# Fitting an antibody to a bacterial lipoprotein

How can a binder cover a surface where glutamates and arginines lie beside nonpolar patches? Burying the patches is favorable, but charges stripped of water need new partners. That is the problem posed by this site on a lipoprotein from Erythrobacteraceae, whose sequence here may be just one domain.

Target sequence: MRIAILCAALVLTACGDTGEQARQPDVAEPSAPRAAERAATLEALGEADIRSARLEGELACTFRRENGQAPIFFGRGNVLDDAGAVAAVKYDGSVRRLAMEGRGGYDAMADGARFGGQGLTLTIDRAGDEPVAEEPQVAMESPIYPATLTFTGPGEARQSIDGLFECGP

Starting antibody Fv: VH: EVQLAESGGGLVQPGGSLRLSCAASGFSFSSQTMHWVRQVTGNGLEWVSTIYRSGATRYSDSVKGRFTVSRENAKNALFLQINGLRAGDTAVYYCARSGDDDFFFFDLWGRGTLVTVSS VL: DIQMTQSPSSLSASLGDRVTITCRASQTFFSFLNWYQQKPGKAPKLLIYGASSLQIGVPSRFSGSGSGTDFTLTISSLQPEDFATYYCQQVTIFGLRTFGQGTRLEIK

Predicted starting complex, target first:
């Protein structure tokens, strides 16, 4: 099944694709019929989405599905700060602000961290400490790590997205 | 009423020092990220330094180790101590605001103060 | 190093002309592109932020477009007060800020 999302860039169109879908033999696992149509997922963040989130912080991290694509996670935090980092994602058509669990600001976020807020929980886990040889997308010297983003929306099953985690400078 | 005003520029010999000031009025200074930007005669604009509302600082590589940005929130004032001045530091120095909510552009600038480094 | 190159470096035009100024980034970063206007002896003034958003108080004859490495500022019908120098600025989402070298717009 395919979702036609013509307004992901939000250049001029607001659109949604209709409802409709699916079942399997293991019926004890599926959610209610309306909820089982299609689980919402994280959407690309545009420049306006990021500005509207009004995140505070000295440095930033992004998560992308592929290098060169718009991020689906944008986080900010301070260096040498006790305050937790803050982040934004776009879910079900709206920008959601998340707070990092724990302390350590930017440095803790850059190692991979758990976030929560506005009905979402989200974790970023780096796949090891070896950066990949990809062109940086946010700064000249920012390392890029393969990573997994795991999140749970309101009333939704857990989702995992493999991608690239870039922090800097 | 909302404004920034720089002062402290002047003529200085190479290796000399100046302290630039920026007075802010008409907005909540303590909640804003503040910047110094310079304009070299015949060249464009160059970011110099940022001080966040937390007090953390960043500098361009060309001034790191020689310039120190600071703020006094009780006085609505931003400062730039500029040491070890070189001919290449001759410029009009602006203070600028980007704010904590929308730091991706400079929405308020002062009129600038001229620093001239003569050999 | 990130470089922002504006074209043309200078431009002569008549009142009522449509003017186009371009800005090219040396590398592609997910970033924000801003446009500033500066008149002699004055501070720069923000015109466009986020490539295409018009700052409050800026006339609708100004518009911005572009993405990736190539961006454009357009003045649809040049007015006397529009003769100035125009700068683009890239800001990465990590806060690195780079200005273009400027485009001087003069009366023909």
């Amino acid at each position: 099944m395919r979702i036609a999302i013509l307004c992901a860039a939000l250049v001029l169109t607001a659109c949604g694709d209709t409802g409709e879908q699916a079942r399997q033999p293991d019926v004890a696992e599926p959610s209610a019929p309306r909820a089982a149509e299609r689980a919402a997922t994280l959407e690309a963040l545009g420049e306006a989405d990021i500005r509207s989130a009004r995140l505070e912080g000295e440095l930033a991290c992004t998560f992308r599905r592929e290098n060169g694509q718009a991020p689906i996670f944008f986080g900010r935090g301070n260096v040498l700060d006790d305050a937790g980092a803050v982040a934004a994602v776009k879910y079900d058509g709206s920008v959601r602000r998340l707070a990092m669990e724990g302390r350590g600001g930017y440095d803790a976020m850059a190692d991979g961290a758990r976030f929560g807020g506005q009905g979402l929980t989200l974790t970023i886990d780096r796949a090891g400490d070896e950066p990949v040889a990809e062109e940086p997308q946010v700064a000249m010297e920012s390392p890029i790590y393969p990573a997994t983003l795991t999140f749970t929306g309101p009333g939704e099953a857990r989702q995992s997205i493999d991608g690239l985690f870039e922090c800097g400078p | 009423e909302v404004q920034l005003a720089e002062s402290g520029g002047g003529l200085v010999q190479p290796g000399g020092s100046l302290r630039l000031s920026c007075a802010a009025s008409g907005f909540s200074f303590s909640s804003q990220t503040m910047h110094w930007v310079r304009q070299v005669t015949g060249n464009g604009l160059e970011w110099v330094s940022t001080i966040y509302r937390s007090g953390a600082t960043r500098y361009s590589d060309s001034v790191k180790g020689r310039f120190t940005v600071s703020r006094e929130n009780a006085k609505n004032a931003l400062f730039l101590q500029i040491n070890g001045l070189r001919a290449g530091d001759t410029a009009v120095y602006y203070c600028a605001r980007s704010g904590d909510d929308d730091f991706f552009f400079f929405d308020l600038w002062g009129r600038g103060t001229l620093v001239t480094v003569s050999s | 190093d990130i470089q922002m190159t504006q074209s043309p470096s200078s431009l002569s035009a008549s009142l009522g002309d449509r003017v186009t100024i371009t800005c090219r980034a040396s590398q592609t970063f997910f970033s924000f592109l801003n446009w500033y206007q500066q008149k002699p002896g004055k501070a720069p003034k923000l015109l466009i932020y986020g490539a295409s958003s018009l700052q409050i108080g800026v006339p609708s004859r100004f518009s911005g477009s572009g993405s990736g490495t190539d961006f454009t500022l357009t003045i649809s019908s040049l007015q006397p007060e529009d003769f100035a120098t125009y700068y683009c600025q890239q800001v990465t989402i990590f806060g690195l800020r780079t200005f273009g070298q400027g485009t001087r717009l003069e009366i023909k």

Every structure and outcome here is a computed prediction, not a laboratory measurement. Binder residues are marked VH or VL and numbered sequentially along each chain, not by an antibody convention. Each variant is made from, and compared with, the incumbent, meaning the best design so far.

## Variant 1

Problem: Determine whether predicted binding rises after VH F103P.

Solution: No, it falls. VH F103, in CDR-H3, rests against target R76, whereas the proline variant has no reliable placement. Proline removes the aromatic ring and restricts the backbone, and either change may unsettle the loop in this background. The edit is dropped.

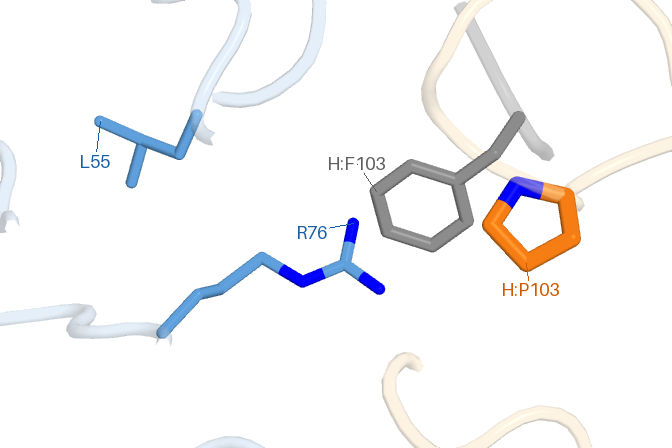
VH F103P near target L55 and R76, with the old side chain gray, the new one orange and target residues blue. These views use one predicted model apiece and draw its polar contacts as dashes; only those that persist from model to model count as bonds in the text.

## Variant 2

Problem: Is binding expected to get worse or better with VL A51T?

Solution: Most likely neither. Neither alanine nor threonine keeps a lasting target contact from this CDR-L2 position, so the added hydroxyl and methyl probably have nothing to engage. The incumbent stays.

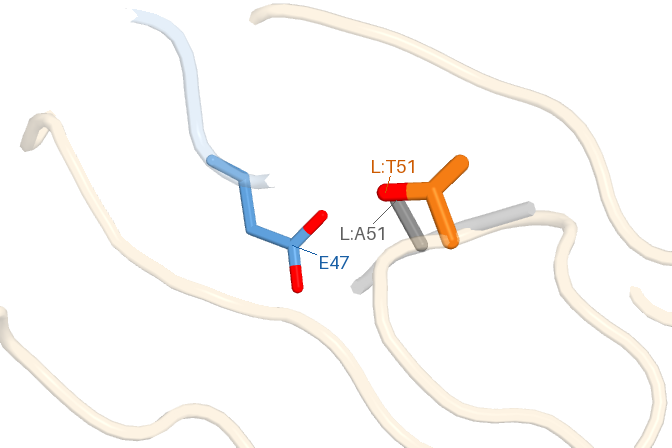
VL A51T with target E47.

## Variant 3

Problem: Give a verdict on VL S31R: tighter, looser, or the same predicted binding?

Solution: Much looser. VL S31, in CDR-L1, only grazes target E47. Arginine might seem a natural partner for that glutamate, yet the complex no longer settles into a dependable arrangement. Its length or positive charge may be responsible, but the contacts do not say. Serine stays.

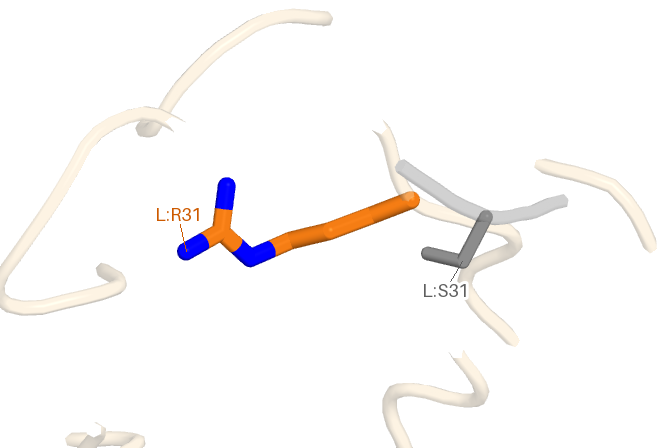
VL S31R, with no target residue close enough to draw.

## Variant 4

Problem: Determine whether predicted binding rises after VL F32R.

Solution: No, it stays about flat. VL F32 lies against target E47, while arginine finds no lasting partner. The binder shifts, and VL F29 leaves target V138. Meanwhile, salt bridges form from VH R53 to target E58 and from VH D102 to target R76, perhaps offsetting the lost packing. The edit is not kept.

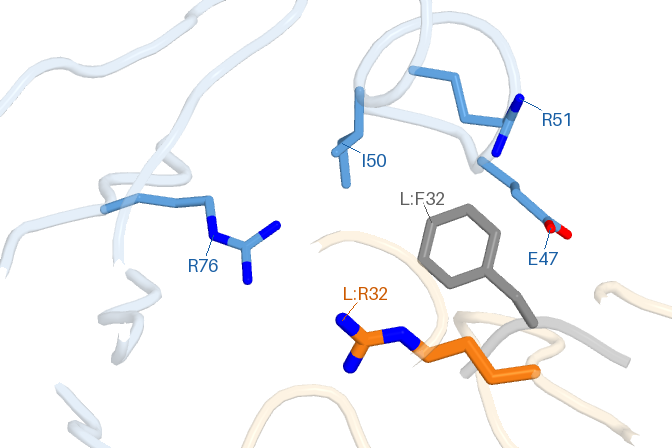
VL F32R with target E47, I50, R51 and R76.

## Variant 5

Problem: Does modelled binding get worse or better with VH Y52R + VL F30M + VL F94T?

Solution: Far worse, most likely. In the incumbent, VH Y52 meets target E58, and VL F30 covers target G46, E47, I50, A70 and P71. VL F94 lies across target A60, C61, V138, A139 and E166 through P169.

With all three rings gone, no trustworthy pose emerges. Lost nonpolar burial is a plausible cause, though no single edit can be blamed. All are discarded.

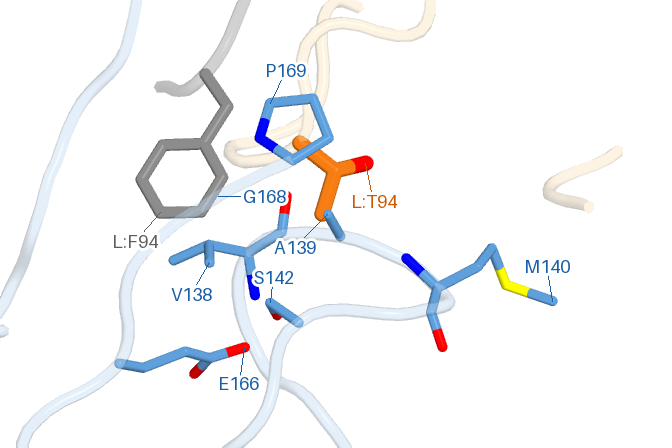
VL F94T, with the variant laid onto the earlier pose, near target V138, A139, E166, G168 and P169.

## Variant 6

Problem: Give a verdict on VL F30R: tighter, looser, or the same computed binding?

Solution: Much looser. The CDR-L1 phenylalanine covers a largely nonpolar patch that includes target I50, A70 and P71. With arginine, the binder's placement becomes uncertain. A flexible, charged side chain is probably a poor substitute for a flat ring here, even with target E47 nearby. Phenylalanine stays.

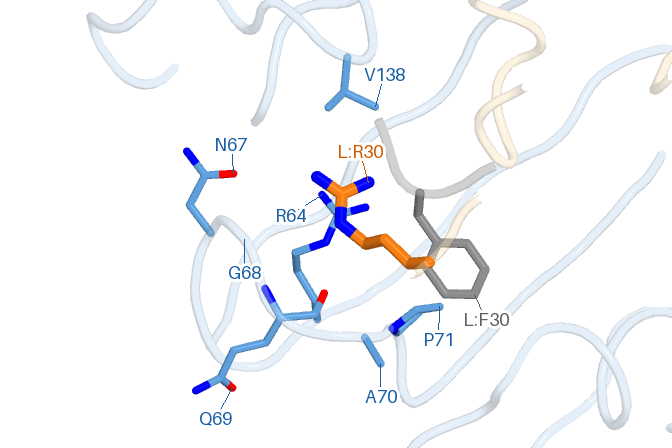
VL F30R near target R64, G68, A70 and P71.

## Variant 7

Problem: Determine whether predicted binding rises after VL F30W.

Solution: No, it falls. Tryptophan keeps the contact with target P71 but gives up those that phenylalanine makes with target G46, E47, I50 and A70. The larger ring apparently cannot seat itself the same way, suggesting that shape matters as well as aromatic character. The incumbent stands.

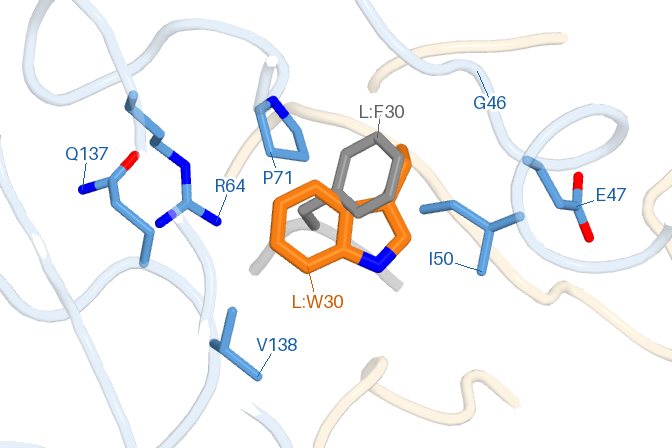
VL F30W with target G46, E47, I50 and P71.

## Variant 8

Problem: Is binding expected to get worse or better with VL S31D?

Solution: Most likely neither. Aspartate brushes target E47 just as serine does, and VL F29 loses contact with target V138. The two acids may be too loosely associated to repel much. This position accepts a short acidic side chain far more readily than arginine, but serine is retained.

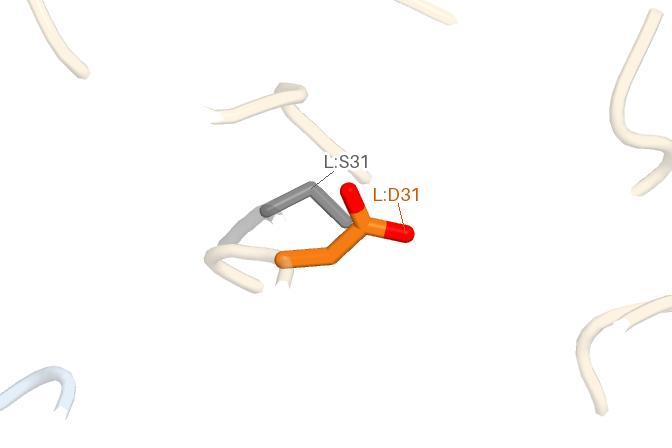
VL S31D, with no target residue near enough to show.

## Variant 9

Problem: Give a verdict on VH F103L + VL F32Y + VL Y49V: tighter, looser, or the same predicted binding?

Solution: Looser. The original rings meet charged residues: VH F103 touches target R76, VL F32 touches target E47, and framework residue VL Y49 touches target R51. The variant has no dependable pose. Leucine and valine may offer arginines less than a flat ring does, but the three effects cannot be separated. None is kept.

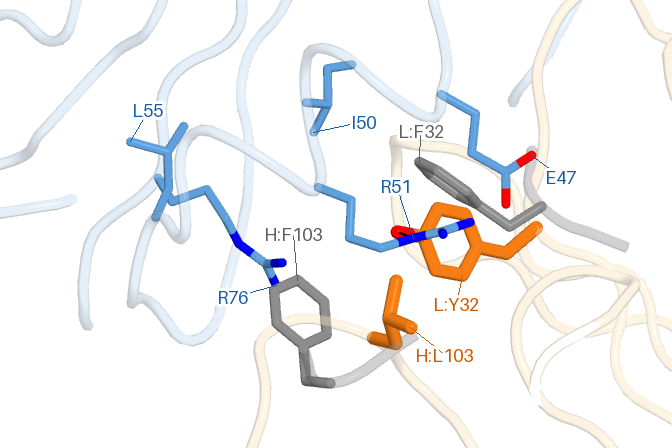
VL F32Y and VH F103L with target E47, R51 and R76.

## Variant 10

Problem: Determine whether predicted binding rises after VL L96P.

Solution: Yes, it rises greatly. VL L96, in CDR-L3, only skims target A139, and proline has no lasting target contact, so direct contact does not explain the gain.

The binder shifts, bringing VH Y52 against target P169, VH R53 against target E58, and VH R58 against target E141. VL F29 loses target V138, and VL F30 loses target E47. Proline may hold CDR-L3 in a shape that favors this arrangement. The variant becomes the incumbent.

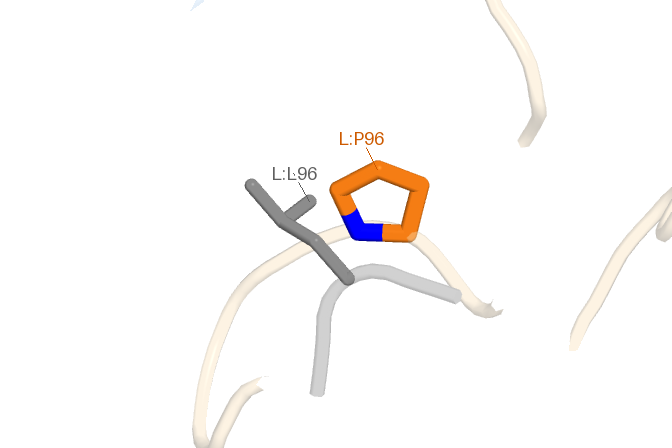
VL L96P, with the old binder laid onto the new pose and no target residue close enough to draw.

## Variant 11

Problem: Does modelled binding get worse or better with VH R58L?

Solution: Most likely neither. In CDR-H2, VH R58 forms a salt bridge with target E141 and hydrogen bonds to target S142 and the backbone of target P169. Leucine merely grazes target M140 and P169. VH R53 also loses its hydrogen bond to target N78, and VH S54 leaves target V79.

These polar links may barely repay the cost of displacing water, which would explain the small effect. Arginine stays for now.

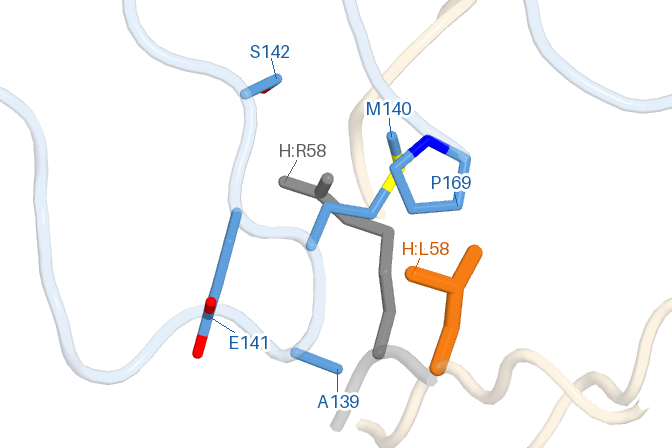
VH R58L with target M140, E141, S142 and P169.

## Variant 12

Problem: Give a verdict on VH Y52M: tighter, looser, or the same computed binding?

Solution: Tighter. In the incumbent, this CDR-H2 tyrosine touches target L59 and P169. Methionine instead touches target E58 and P169, and its flexible, nonpolar chain may fit between them more comfortably than a rigid ring.

The predicted gain comes despite lost contacts between VH R53 and target E58, VH S54 and target V79, and VH R58 and target S142. The edit joins VL L96P in the new incumbent.

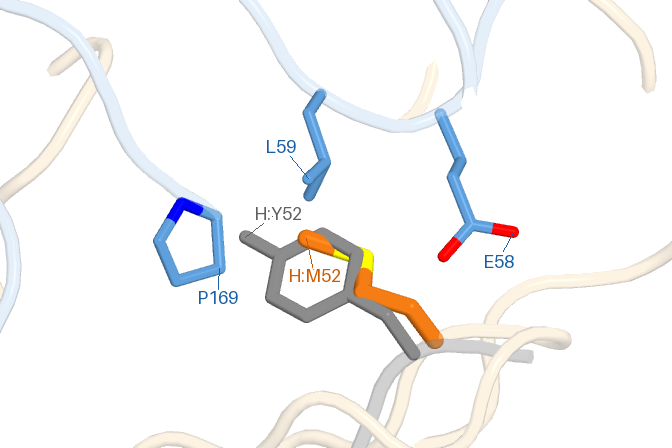
VH Y52M with target E58, L59 and P169.

## Variant 13

Problem: Determine whether predicted binding rises after VH R58K + VH D100P + VH F103P.

Solution: Yes, it rises. Like arginine, VH K58 rests on target P169 and hydrogen bonds to its backbone. VH position 100 has no lasting target contact before or after, and VH P103 only brushes target R76, where phenylalanine packed. VH R53 gains a backbone hydrogen bond with target E58.

The prolines may stiffen CDR-H3 usefully, but no edit can take individual credit. VH F103P alone hurt the starting design, so its effect may depend on context. All three edits carry forward.

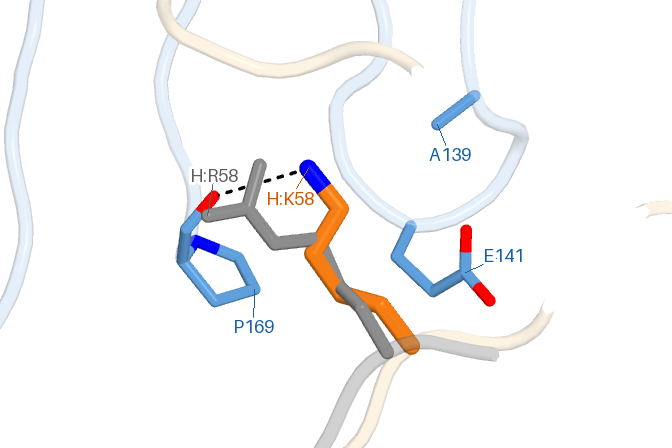
VH R58K with target A139, E141 and P169.

## Variant 14

Problem: Is binding expected to get worse or better with VL I93L?

Solution: Worse, most likely. VL I93, in CDR-L3, fits against target T62 and F74. Leucine keeps target F74 but trades target T62 for target P71. Because the two side chains are isomers, isoleucine's branch nearer the backbone probably makes the difference. Isoleucine stays.

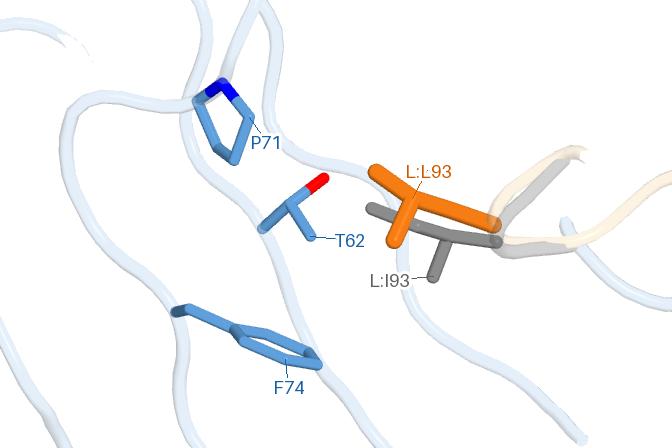
VL I93L with target T62, P71 and F74.

## The resulting design

The overall best is variant 13, carrying VH Y52M + VH R58K + VH D100P + VH F103P + VL L96P. Its interface is modelled with confidence, and it is predicted to bind far better than the starting design.

Final sequence: VH: EVQLAESGGGLVQPGGSLRLSCAASGFSFSSQTMHWVRQVTGNGLEWVSTIMRSGATKYSDSVKGRFTVSRENAKNALFLQINGLRAGDTAVYYCARSGPDDPFFFDLWGRGTLVTVSS VL: DIQMTQSPSSLSASLGDRVTITCRASQTFFSFLNWYQQKPGKAPKLLIYGASSLQIGVPSRFSGSGSGTDFTLTISSLQPEDFATYYCQQVTIFGPRTFGQGTRLEIK

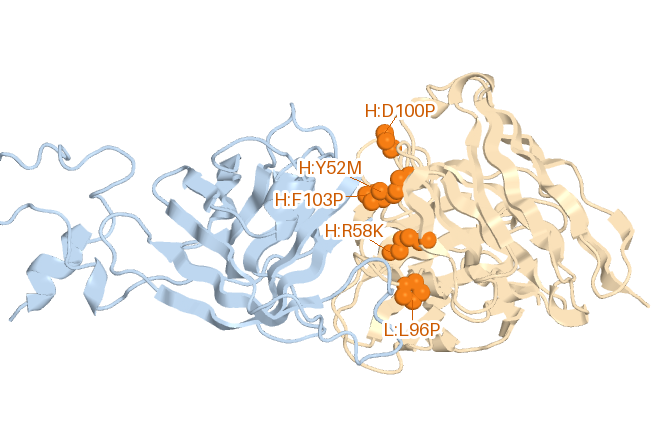
The final complex, with the target pale blue, the binder pale orange and side chains that differ from the start as orange spheres.

## What this target wants

The predictions favor closely fitted nonpolar side chains from VL. Phenylalanine at VL 30 covers target I50, A70 and P71, while its backbone hydrogen bonds to target G68. Isoleucine at VL 93 fits target T62 and F74. VL F94 spreads over target A60 through T62, S142 and E166 through G168, and VL Y49 meets target R51, though neither binder position is tested alone.

On VH, they favor flexible methionine at 52, against target E58 and P169, with VH R53 and VH S54 hydrogen bonding to target E58. VH K58 reaches the backbone of target P169, although leucine is tolerated there in an earlier incumbent. Proline is strongly favored at VL 96, probably for loop shape, while the CDR-H3 prolines are supported only as part of a combination.

The predictions argue against arginine at VL 30 or 31, tryptophan at VL 30, leucine at VL 93, and replacing several contacting rings at once. A nearby target glutamate is not reason enough to add a positive charge.